Target, 3'(2'),5'-bisphosphate nucleotidase CysQ from Hyphomicrobiales: MQVRPQPKTGLTVIASRSHMSDETRDLIAGLPVERLVSAGSSLKFCRLAAGDADLYPRLGRTMEWDTAAGDAVLRAAGGSVETLDGAPLAYGKRNQSHDSDFANPYFIAAGDPKILPRIR
Starting binder, the first reference: SDPVLRAAIRNVYRVAGGDPELLREMVRRAAEGDDESLGQFFALSEDYRRIERDPAAFRRLARRFRRNADRLVDEVIADAQ

The predicted pose of the binder on its target:
């Protein structure tokens, strides 16, 4: 699989249909979004990796085992998964000051990693 | 199939920094978890669009993953050494 370059006409953004938070809406409000797909698909990382979508913001709780396989697939396809402050997701997190072992911070996954600096 | 699942487990091993205990824990937790955790293991060499449209195919892969996860983790760790 291979991600697609960020499209000139606008981004296809994947978000949860039933749980689109105000924070997620605010995050993407300044982006050139052509299509918003609200889906509960377990294959969101695969959609990015195949070039069928461009962005997957996840402003909700996940554990490392919820993301590790998808993150690995997306990285291998040329994409990236970053925390809101621009770090890659880390694995093996223990003794965290504000969350349980293996809990992820919020993240944004992108097909073309060049999209990520535009959000921050 | 086993090659798809083995490749996915190998990819998790890479993001786990080559730590076999961390790999085993992440794979075990995914196998115990919901479908969101599992779907990500099925993408590498199959058209995910077909799997997304075919719940029976997804359930077959999920059953294979859950039955074989410990063995496949053992094999991936052994192959890396």
């Amino acid at each position: 699989m291979q991600v697609r370059p960020q499209p000139k006409t606008g981004l296809t953004v994947i978000a949860s249909r039933s749980h689109m938070s105000d924070e997620t809406r605010d995050l993407i409000a300044g982006l050139p979004v052509e299509r918003l797909v609200s889906a509960g698909s377990s294959l969101k990382f695969c959609r990015l990796a195949a070039g069928d979508a461009d962005l997957y913001p996840r402003l909700g709780r996940t554990m490392e085992w919820d993301t590790a396989a998808g993150d690995a697939v997306l990285r291998a396809a040329g994409g990236s998964v970053e925390t809101l402050d621009g770090a890659p997701l880390a694995y093996g997190k223990r003794n965290q000051s504000h969350d349980s072992d293996f809990a992820n911070p919020y993240f944004i996954a992108a097909g073309d990693p060049k999209i990520l600096p535009r959000i921050r | 199939s086993d090659p798809v699942l083995r490749a996915a487990i190998r990819n998790v091993y890479r993001v786990a920094g080559g730590d076999p205990e961390l790999l085993r824990e992440m794979v075990r937790r995914a196998a115990e978890g919901d479908d969101e955790s599992l779907g990500q293991f099925f993408a590498l060499s199959e058209d995910y669009r077909r799997i997304e449209r075919d719940p029976a195919a997804f359930r077959r892969l999920a059953r294979r993953f859950r039955r074989n996860a410990d063995r496949l983790v053992d094999e991936v760790i052994a192959d890396a050494q």
Every structure and every binding label here comes from computation; nothing was measured in an experiment.

### Mutant 1: positions 11 and 41

The mutations are Asn11 to Ile and Phe41 to Leu. In the reference, binder Asn11 on helix 1 only grazes target Ala72, while binder Phe41 on helix 3 rests against target Ala69. Up, down, or flat: predicted binding after Asn11 to Ile with Phe41 to Leu?

Result: Down. The mutant is predicted to bind worse, and the reference stays unchanged. Ile11 still only grazes Ala72, and Leu41 still meets Ala69. Elsewhere, binder Val12 loses Ala68 and Val15 loses Arg75. Leu is smaller than Phe and may fill the space less well, but the contacts do not settle which mutation costs more.

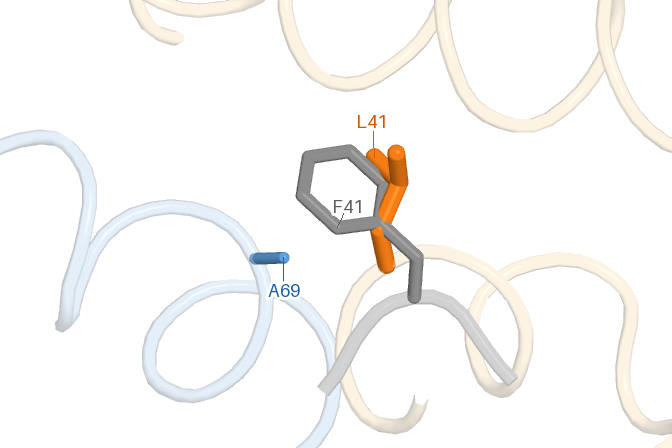
Phe41 to Leu, with the old side chain in gray, the new one in orange and target residue Ala69 in blue. Only one of the repeated predictions is pictured each time, with dashes for its possible hydrogen bonds; the discussion ignores those that don't recur across predictions.

### Mutant 2: positions 15 and 26

The mutations are Val15 to His and Met26 to Leu. Binder Val15, on helix 1, touches target Ala72, Arg75 and Tyr91. Binder Met26, on helix 2, touches target Ala68 and Tyr91. Classify the double mutant as affinity-enhancing, affinity-reducing, or neutral toward the target, as predicted.

Result: Predicted neutral. It ranks about level with the reference, which is kept. His15 holds all three old contacts and adds a hydrogen bond to target Asp71. Leu26 now meets target Glu64 and Trp65 instead of Ala68 and Tyr91. Gains and losses may offset each other, though the pair cannot show what either mutation does alone.

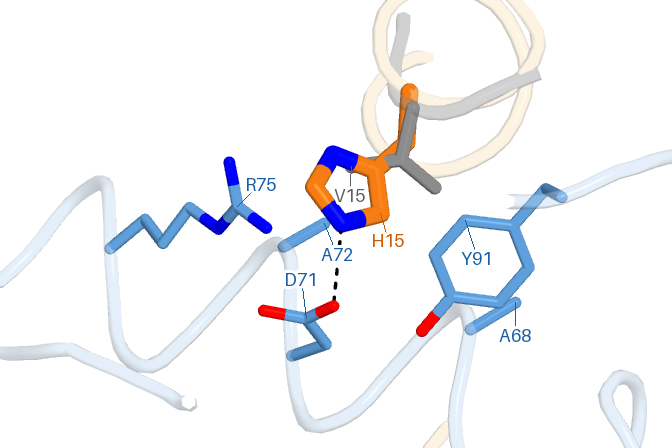
Val15 to His, shown with target residues Ala68, Asp71, Ala72, Arg75 and Tyr91.

### Mutant 3: positions 22 and 37

The mutations are Leu22 to Arg and Ser37 to Gln. Binder Leu22, on helix 2, lies against target Tyr91 and Gly92. Binder Ser37, on helix 3, hydrogen-bonds to target Asp66. Do these mutations undermine what the reference is predicted to do well against the target?

Result: Yes, they undermine it. Predicted binding is far worse, and the reference stands. The modelled complex is too uncertain for new contacts to be read at either position. Arg puts a charge where a nonpolar side chain had met Tyr91, which may be part of the problem, but the Ser37 mutation came with it and the blame cannot be divided.

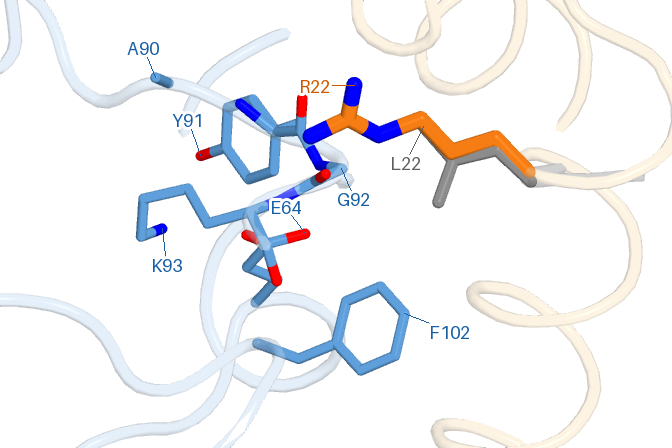
Leu22 to Arg, laid onto the earlier design's pose, with target residues Glu64, Ala90, Tyr91, Gly92, Lys93 and Phe102.

### Mutant 4: position 43

The mutation is Ala43 to Lys. Binder Ala43, on helix 3, sits against target Cys46. Up, down, or flat: predicted binding after Ala43 to Lys?

Result: Down, and by a large margin in the prediction. The reference keeps Ala43. Lys43 touches target Leu43 and no longer meets Cys46. Nearby, binder Glu36 swaps its contact with Ser42 for a hydrogen bond to Ser41, and binder Gln40 loses Ala69 while gaining Asp66 and a hydrogen bond to the backbone of Ser41. This is a single mutation, so the loss belongs to it. A long, charged side chain probably fits poorly where a small nonpolar one had been.

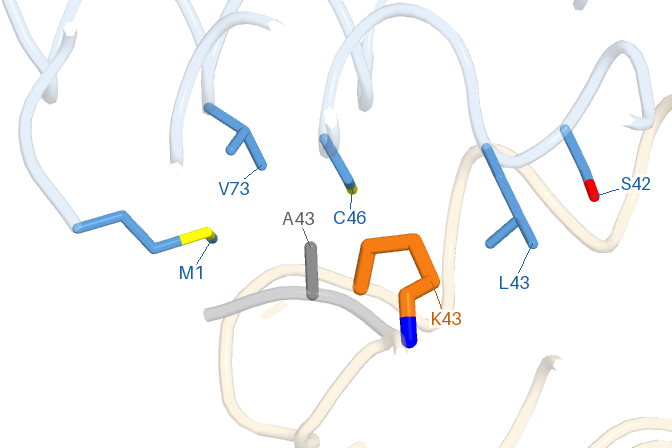
Ala43 to Lys, shown with target residues Met1, Ser42, Leu43, Cys46 and Val73.

### Mutant 5: positions 36 and 49

The mutations are Glu36 to Met and Arg49 to Ala. Binder Glu36, on helix 3, touches target Ser42. Binder Arg49, on helix 4, forms a salt bridge with target Asp52. Classify the double mutant as affinity-enhancing, affinity-reducing, or neutral, as predicted.

Result: Predicted affinity-reducing. It ranks worse, and the reference is unchanged. Met36 touches target Ser41 and Asp66, while Ala49 makes no lasting contact with the target. Losing the charge pair with Asp52 is a likely contributor, since Ala has no charge to offer, but the share due to Met36 remains unknown.

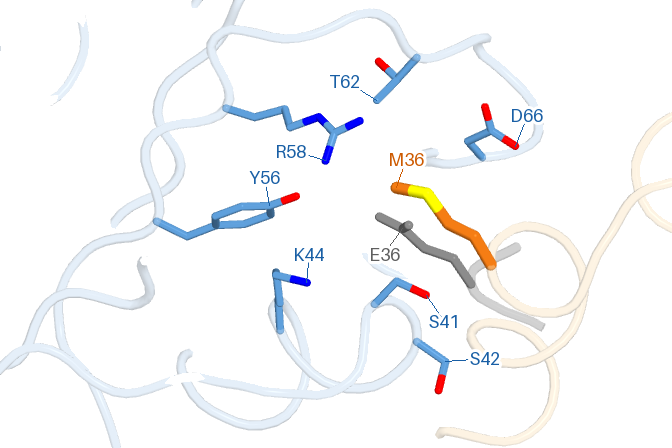
Glu36 to Met, shown with target residues Ser41, Ser42, Lys44, Tyr56, Arg58, Thr62 and Asp66.

### Mutant 6: positions 12 and 29

The mutations are Val12 to Trp and Arg29 to Ser. Binder Val12, on helix 1, touches target Ala68 and Ala69. Binder Arg29, on helix 2, lies against target Trp65. Do these mutations undermine what the reference is predicted to do well?

Result: Yes, they undermine it. Predicted binding falls far below the reference, which is retained. The model cannot place this complex reliably, so it shows no dependable new contacts. Trp is much larger than Val and may crowd the surface at the two alanines. Ser29 could also contribute, and nothing here separates the two.

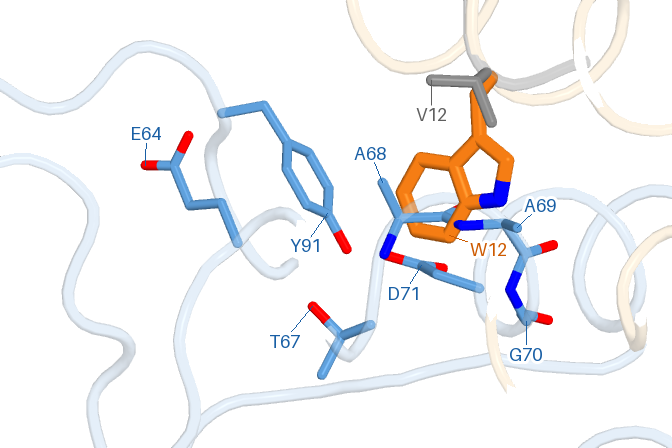
Val12 to Trp, laid onto the earlier design's pose, with target residues Glu64, Thr67, Ala68, Ala69, Gly70, Asp71 and Tyr91.

### Mutant 7: position 26

The mutation is Met26 to Tyr. In the reference, binder Met26 touches target Ala68 and Tyr91. Up, down, or flat: predicted binding after Met26 to Tyr?

Result: Flat. The mutant is predicted to bind about as well as the reference, and Met26 stays. Tyr26 gains a good deal locally: it touches target Glu64, Trp65, Ala68 and Tyr91, and hydrogen-bonds to Glu64 and to the backbone of Gly92. Meanwhile binder Val15 loses Arg75 and binder Gln40 loses Gly70. Those losses may cancel the gains; a longer contact list does not by itself bring a better prediction.

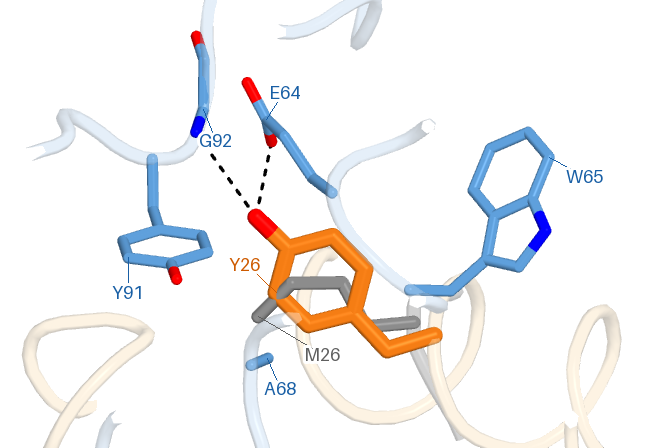
Met26 to Tyr, shown with target residues Glu64, Trp65, Ala68, Tyr91 and Gly92.

### Mutant 8: positions 29 and 48

The mutations are Arg29 to Asn and Tyr48 to Phe. Binder Arg29 lies against target Trp65. Binder Tyr48, on helix 4, touches target Leu43, Cys46, Arg47 and Ala50, and hydrogen-bonds to target Asp52. Classify the double mutant as affinity-enhancing, affinity-reducing, or neutral, as predicted.

Result: Predicted affinity-reducing. It ranks worse, and neither mutation is carried forward. Asn29 still touches Trp65. Phe48 keeps its four neighbours and adds target Met1, but loses the hydrogen bond to Asp52 because Phe has no hydroxyl. That loss may matter, as may the loss of Arg29's charge; this pair alone cannot say.

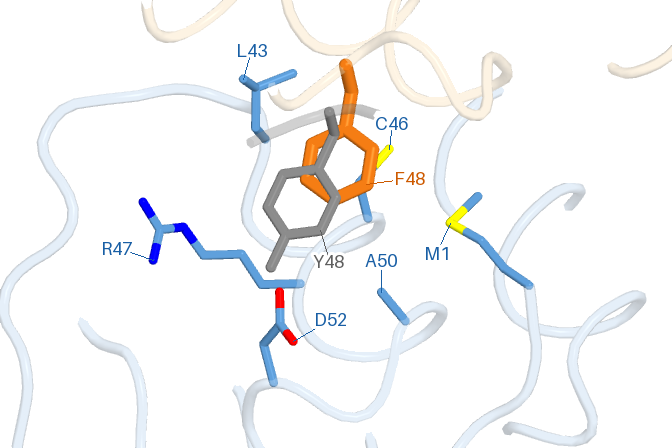
Tyr48 to Phe, shown with target residues Met1, Leu43, Cys46, Arg47, Ala50 and Asp52.

### Mutant 9: positions 30 and 35

The mutations are Ala30 to Ser and Asp35 to Val. Binder Ala30, on helix 2, makes only marginal contact with target Trp65. Binder Asp35, on helix 3, makes only marginal contact with target Ser42. Do these mutations undermine what the reference is predicted to do well?

Result: No, they build on it. Predicted binding is better, and the new reference carries Ser30 and Val35. Ser30 hydrogen-bonds to the backbone of Trp65, and Val35 touches target Ser41 and Leu43. Binder Glu52 also gains a hydrogen bond to the backbone of Leu43, although binder Ser37 loses its bond to Asp66. A nonpolar Val probably suits Leu43 better than a charged Asp, but the two mutations share the credit.

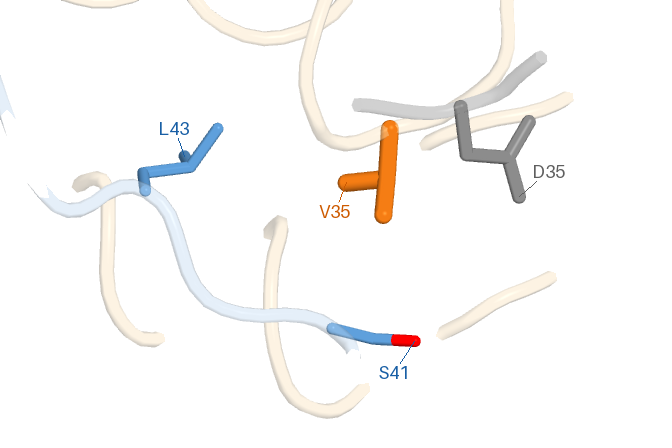
Asp35 to Val, shown with target residues Ser41 and Leu43.

### Mutant 10: positions 32 and 40

The mutations are Glu32 to Arg and Gln40 to Ala. Binder Glu32, on helix 2, has no lasting contact with the target. Binder Gln40, on helix 3, touches target Leu43, Phe45, Ala69 and Gly70. Up, down, or flat: predicted binding after both mutations?

Result: Up. The mutant is predicted to bind better, and Arg32 and Ala40 join the reference. Arg32 still has no lasting contact, and Ala40 touches only Ala69. Binder Ser37 regains its hydrogen bond to Asp66. The contacts do not fully explain the gain. One possibility is that Ala removes a polar side chain from mostly nonpolar surroundings; any part played by Arg32 is unresolved.

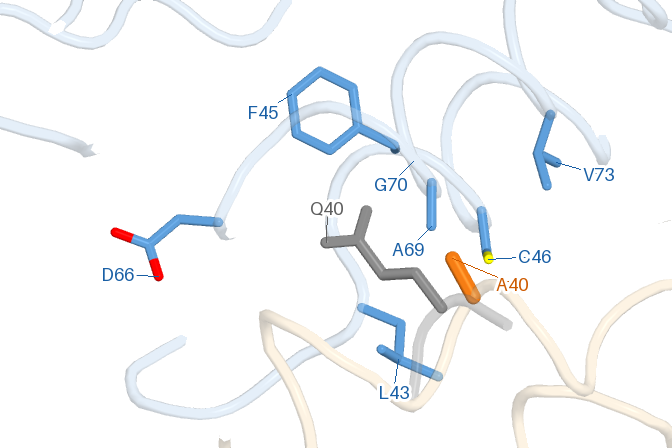
Gln40 to Ala, shown with target residues Leu43, Phe45, Cys46, Asp66, Ala69, Gly70 and Val73.

### Mutant 11: positions 30 and 36

The mutations are Ser30 to Arg and Glu36 to Tyr. Binder Ser30 hydrogen-bonds to the backbone of target Trp65. Binder Glu36 touches target Ser41 and now forms a salt bridge with target Lys44. Classify the double mutant as affinity-enhancing, affinity-reducing, or neutral, as predicted.

Result: Predicted affinity-reducing, strongly so. The reference keeps Ser30 and Glu36. Arg30 retains the bond to Trp65's backbone and adds a salt bridge with target Asp66. Tyr36 hydrogen-bonds to Ser42 through its own backbone, but the salt bridge with Lys44 is gone. Binder Ser37 also loses Asp66. The missing negative charge at position 36 is a plausible cause, though not an isolated one.

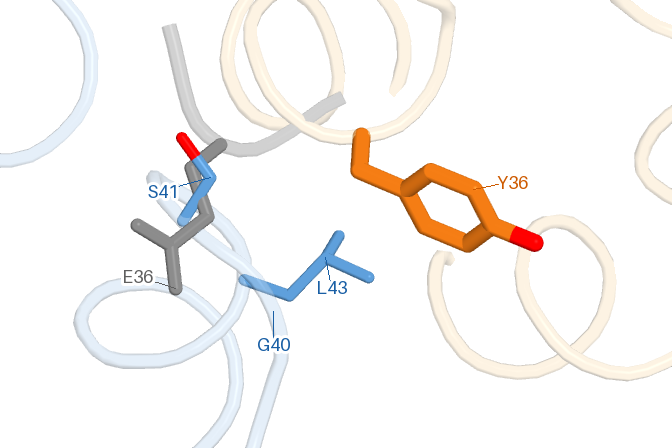
Glu36 to Tyr, with the old binder laid onto the new pose and target residues Gly40, Ser41 and Leu43.

### Mutant 12: position 26

The mutation is Met26 to Leu, this time alone. In the current reference, binder Met26 touches target Tyr91. Does it undermine what the reference is predicted to do well?

Result: No, it builds on it. Predicted binding is better, and Leu26 enters the reference. Leu26 keeps Tyr91 and adds target Glu64. That is a small change in contacts, and it does not really explain the improvement. The same mutation looked neutral beside His15, but the rest of the binder was different then, so His15 cannot be blamed with certainty.

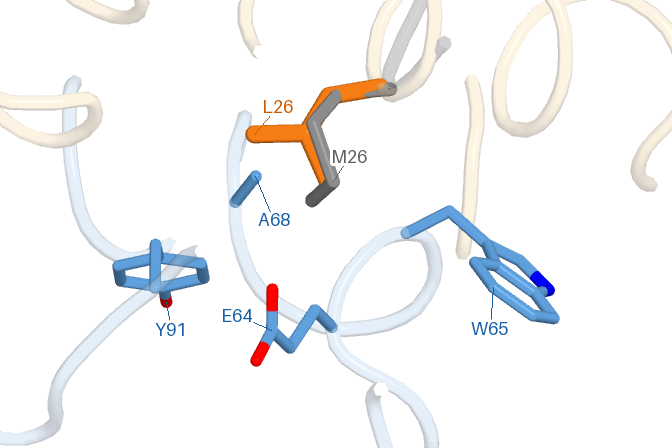
Met26 to Leu, shown with target residues Glu64, Trp65, Ala68 and Tyr91.

### Mutant 13: positions 22 and 43

The mutations are Leu22 to Ala and Ala43 to Ile. Binder Leu22 touches target Tyr91 and Gly92. Binder Ala43 now makes only light contact with target Met1 and Cys46. Up, down, or flat: predicted binding after both mutations?

Result: Down, by a large predicted margin. Leu22 and Ala43 stay in the reference. Ala22 makes only faint contact with target Gly92, Arg94 and Phe102, and it loses Tyr91. Ile43 gains firmer contact with Met1, Cys46 and Val73. Ala is probably too small to replace Leu against Tyr91, but Ile43 may also do harm despite its added contacts.

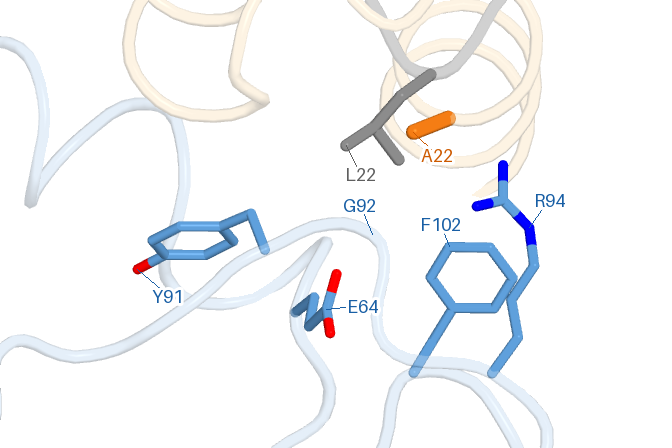
Leu22 to Ala, shown with target residues Glu64, Tyr91, Gly92, Arg94 and Phe102.

### Mutant 14: positions 29 and 51

The mutations are Arg29 to Trp and Ile51 to Trp. Binder Arg29 lies against target Trp65. Binder Ile51, on helix 4, touches target Leu43. Classify the double mutant as affinity-enhancing, affinity-reducing, or neutral, as predicted.

Result: Predicted affinity-reducing, again strongly. The reference is unchanged. Trp29 still touches Trp65, but Trp51 has no lasting contact with the target. Binder Leu26 loses Tyr91, Val35 loses Leu43 and Ser37 loses Asp66. Trp is much bulkier than Ile and may not fit at position 51, although Trp29 cannot be cleared.

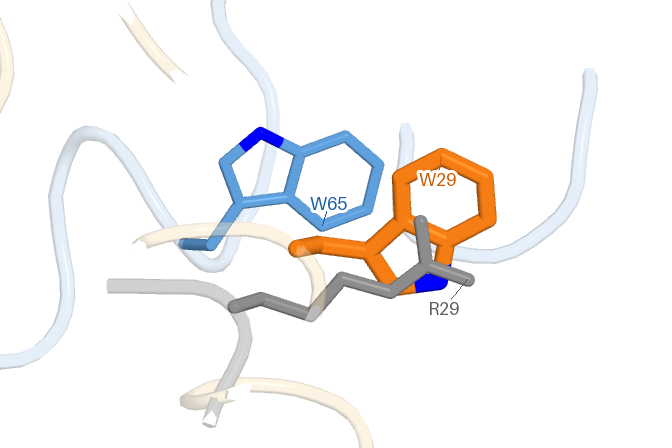
Arg29 to Trp, shown with target residue Trp65.

### Mutant 15: positions 40 and 49

The mutations are Ala40 to Pro and Arg49 to Lys. Binder Ala40 touches target Ala69. Binder Arg49 forms a salt bridge with target Asp52. Do these mutations undermine what the reference is predicted to do well?

Result: No, the mutant keeps pace. Predicted binding is about the same, and the reference retains Ala40 and Arg49. Pro40 touches target Leu43, Cys46, Ala69 and Gly70, and Lys49 preserves the salt bridge. Lys carries the same positive charge as Arg, which may be why the exchange is tolerated.

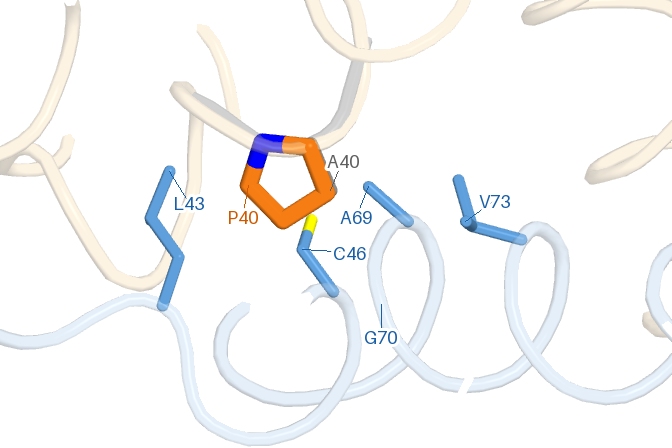
Ala40 to Pro, shown with target residues Leu43, Cys46, Ala69, Gly70 and Val73.

### Mutant 16: position 48

The mutation is Tyr48 to Phe, now alone. Binder Tyr48 touches target Leu43, Cys46, Arg47 and Ala50, and hydrogen-bonds to Asp52. Up, down, or flat: predicted binding after Tyr48 to Phe?

Result: Flat. The mutant is predicted to match the reference, which keeps Tyr48. Phe48 holds the same four neighbours, gains Met1 and gives up the bond to Asp52. The added nonpolar contact may make up for the lost bond. This also shifts suspicion for the earlier double mutant toward Arg29 to Asn, with the caution that the rest of the binder has since changed.

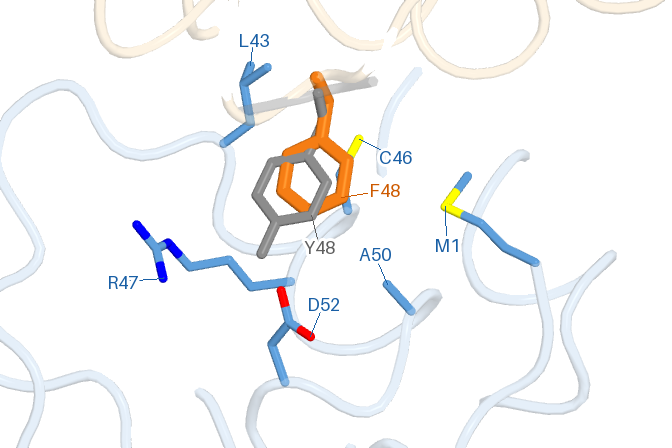
Tyr48 to Phe, shown with target residues Met1, Leu43, Cys46, Arg47, Ala50 and Asp52.

### The overall best

The best design is the last reference, with Leu26, Ser30, Arg32, Val35 and Ala40. It is predicted to bind far better than the starting binder, and its modelled interface is confident.

Final binder: SDPVLRAAIRNVYRVAGGDPELLRELVRRSARGDVESLGAFFALSEDYRRIERDPAAFRRLARRFRRNADRLVDEVIADAQ

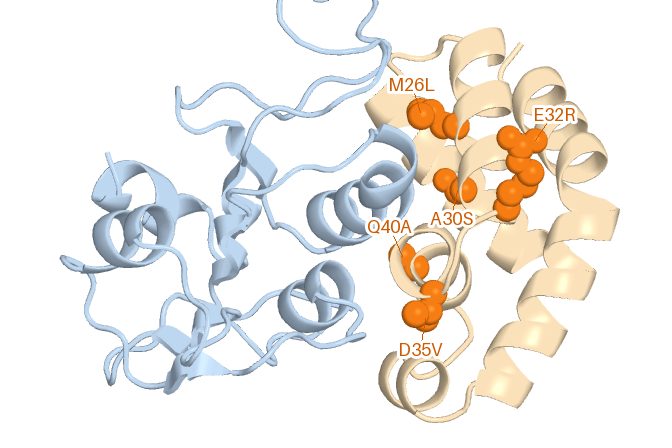
The whole final complex, with the target in pale blue, the binder in pale orange and the side chains that differ from the start as orange spheres.

### What this target wants from a binder

The predictions favor nonpolar side chains of fitting size where the binder meets target Ala68, Ala69, Ala72 and Tyr91. Val12, Val15, Leu22, Leu26 and Phe41 fill this role. Leu26 is the best supported, having improved the prediction alone. Both mutants that replaced Leu22, with Arg or with Ala, fell far behind, although each carried a second mutation.

Around target Leu43 and Cys46, the predictions favor compact nonpolar residues: Val35, Ala40, Ala43 and Ile51. Lys43 is clearly disfavored, since it was tested alone. Ile43 and Trp51 appeared only in poor double mutants, so they are best treated with caution. Pro40 seems tolerated.

Charge matters at the edges. A positive residue at position 49 pairs with target Asp52, and either Arg or Lys appears to serve. Glu36 can pair with target Lys44, and both mutants that lost Glu36 ranked lower, though never through that change alone. Glu52, never mutated, pairs with target Arg47. Arg29 lies on target Trp65, and all three mutants that replaced it did worse, each with a partner mutation.

Small polar residues suit the stretch near target Trp65 and Asp66, where Ser30 and Ser37 form hydrogen bonds. Tyr48 can become Phe with little predicted cost. Arg32 came with a gain but touches nothing lasting, so its value is unproven.

The predictions advise against placing charge in the nonpolar patches, against forcing Trp into tight positions, and against judging a mutation by its number of contacts: Tyr26 added several and gained nothing, while Ala40 gave some up in a mutant that improved.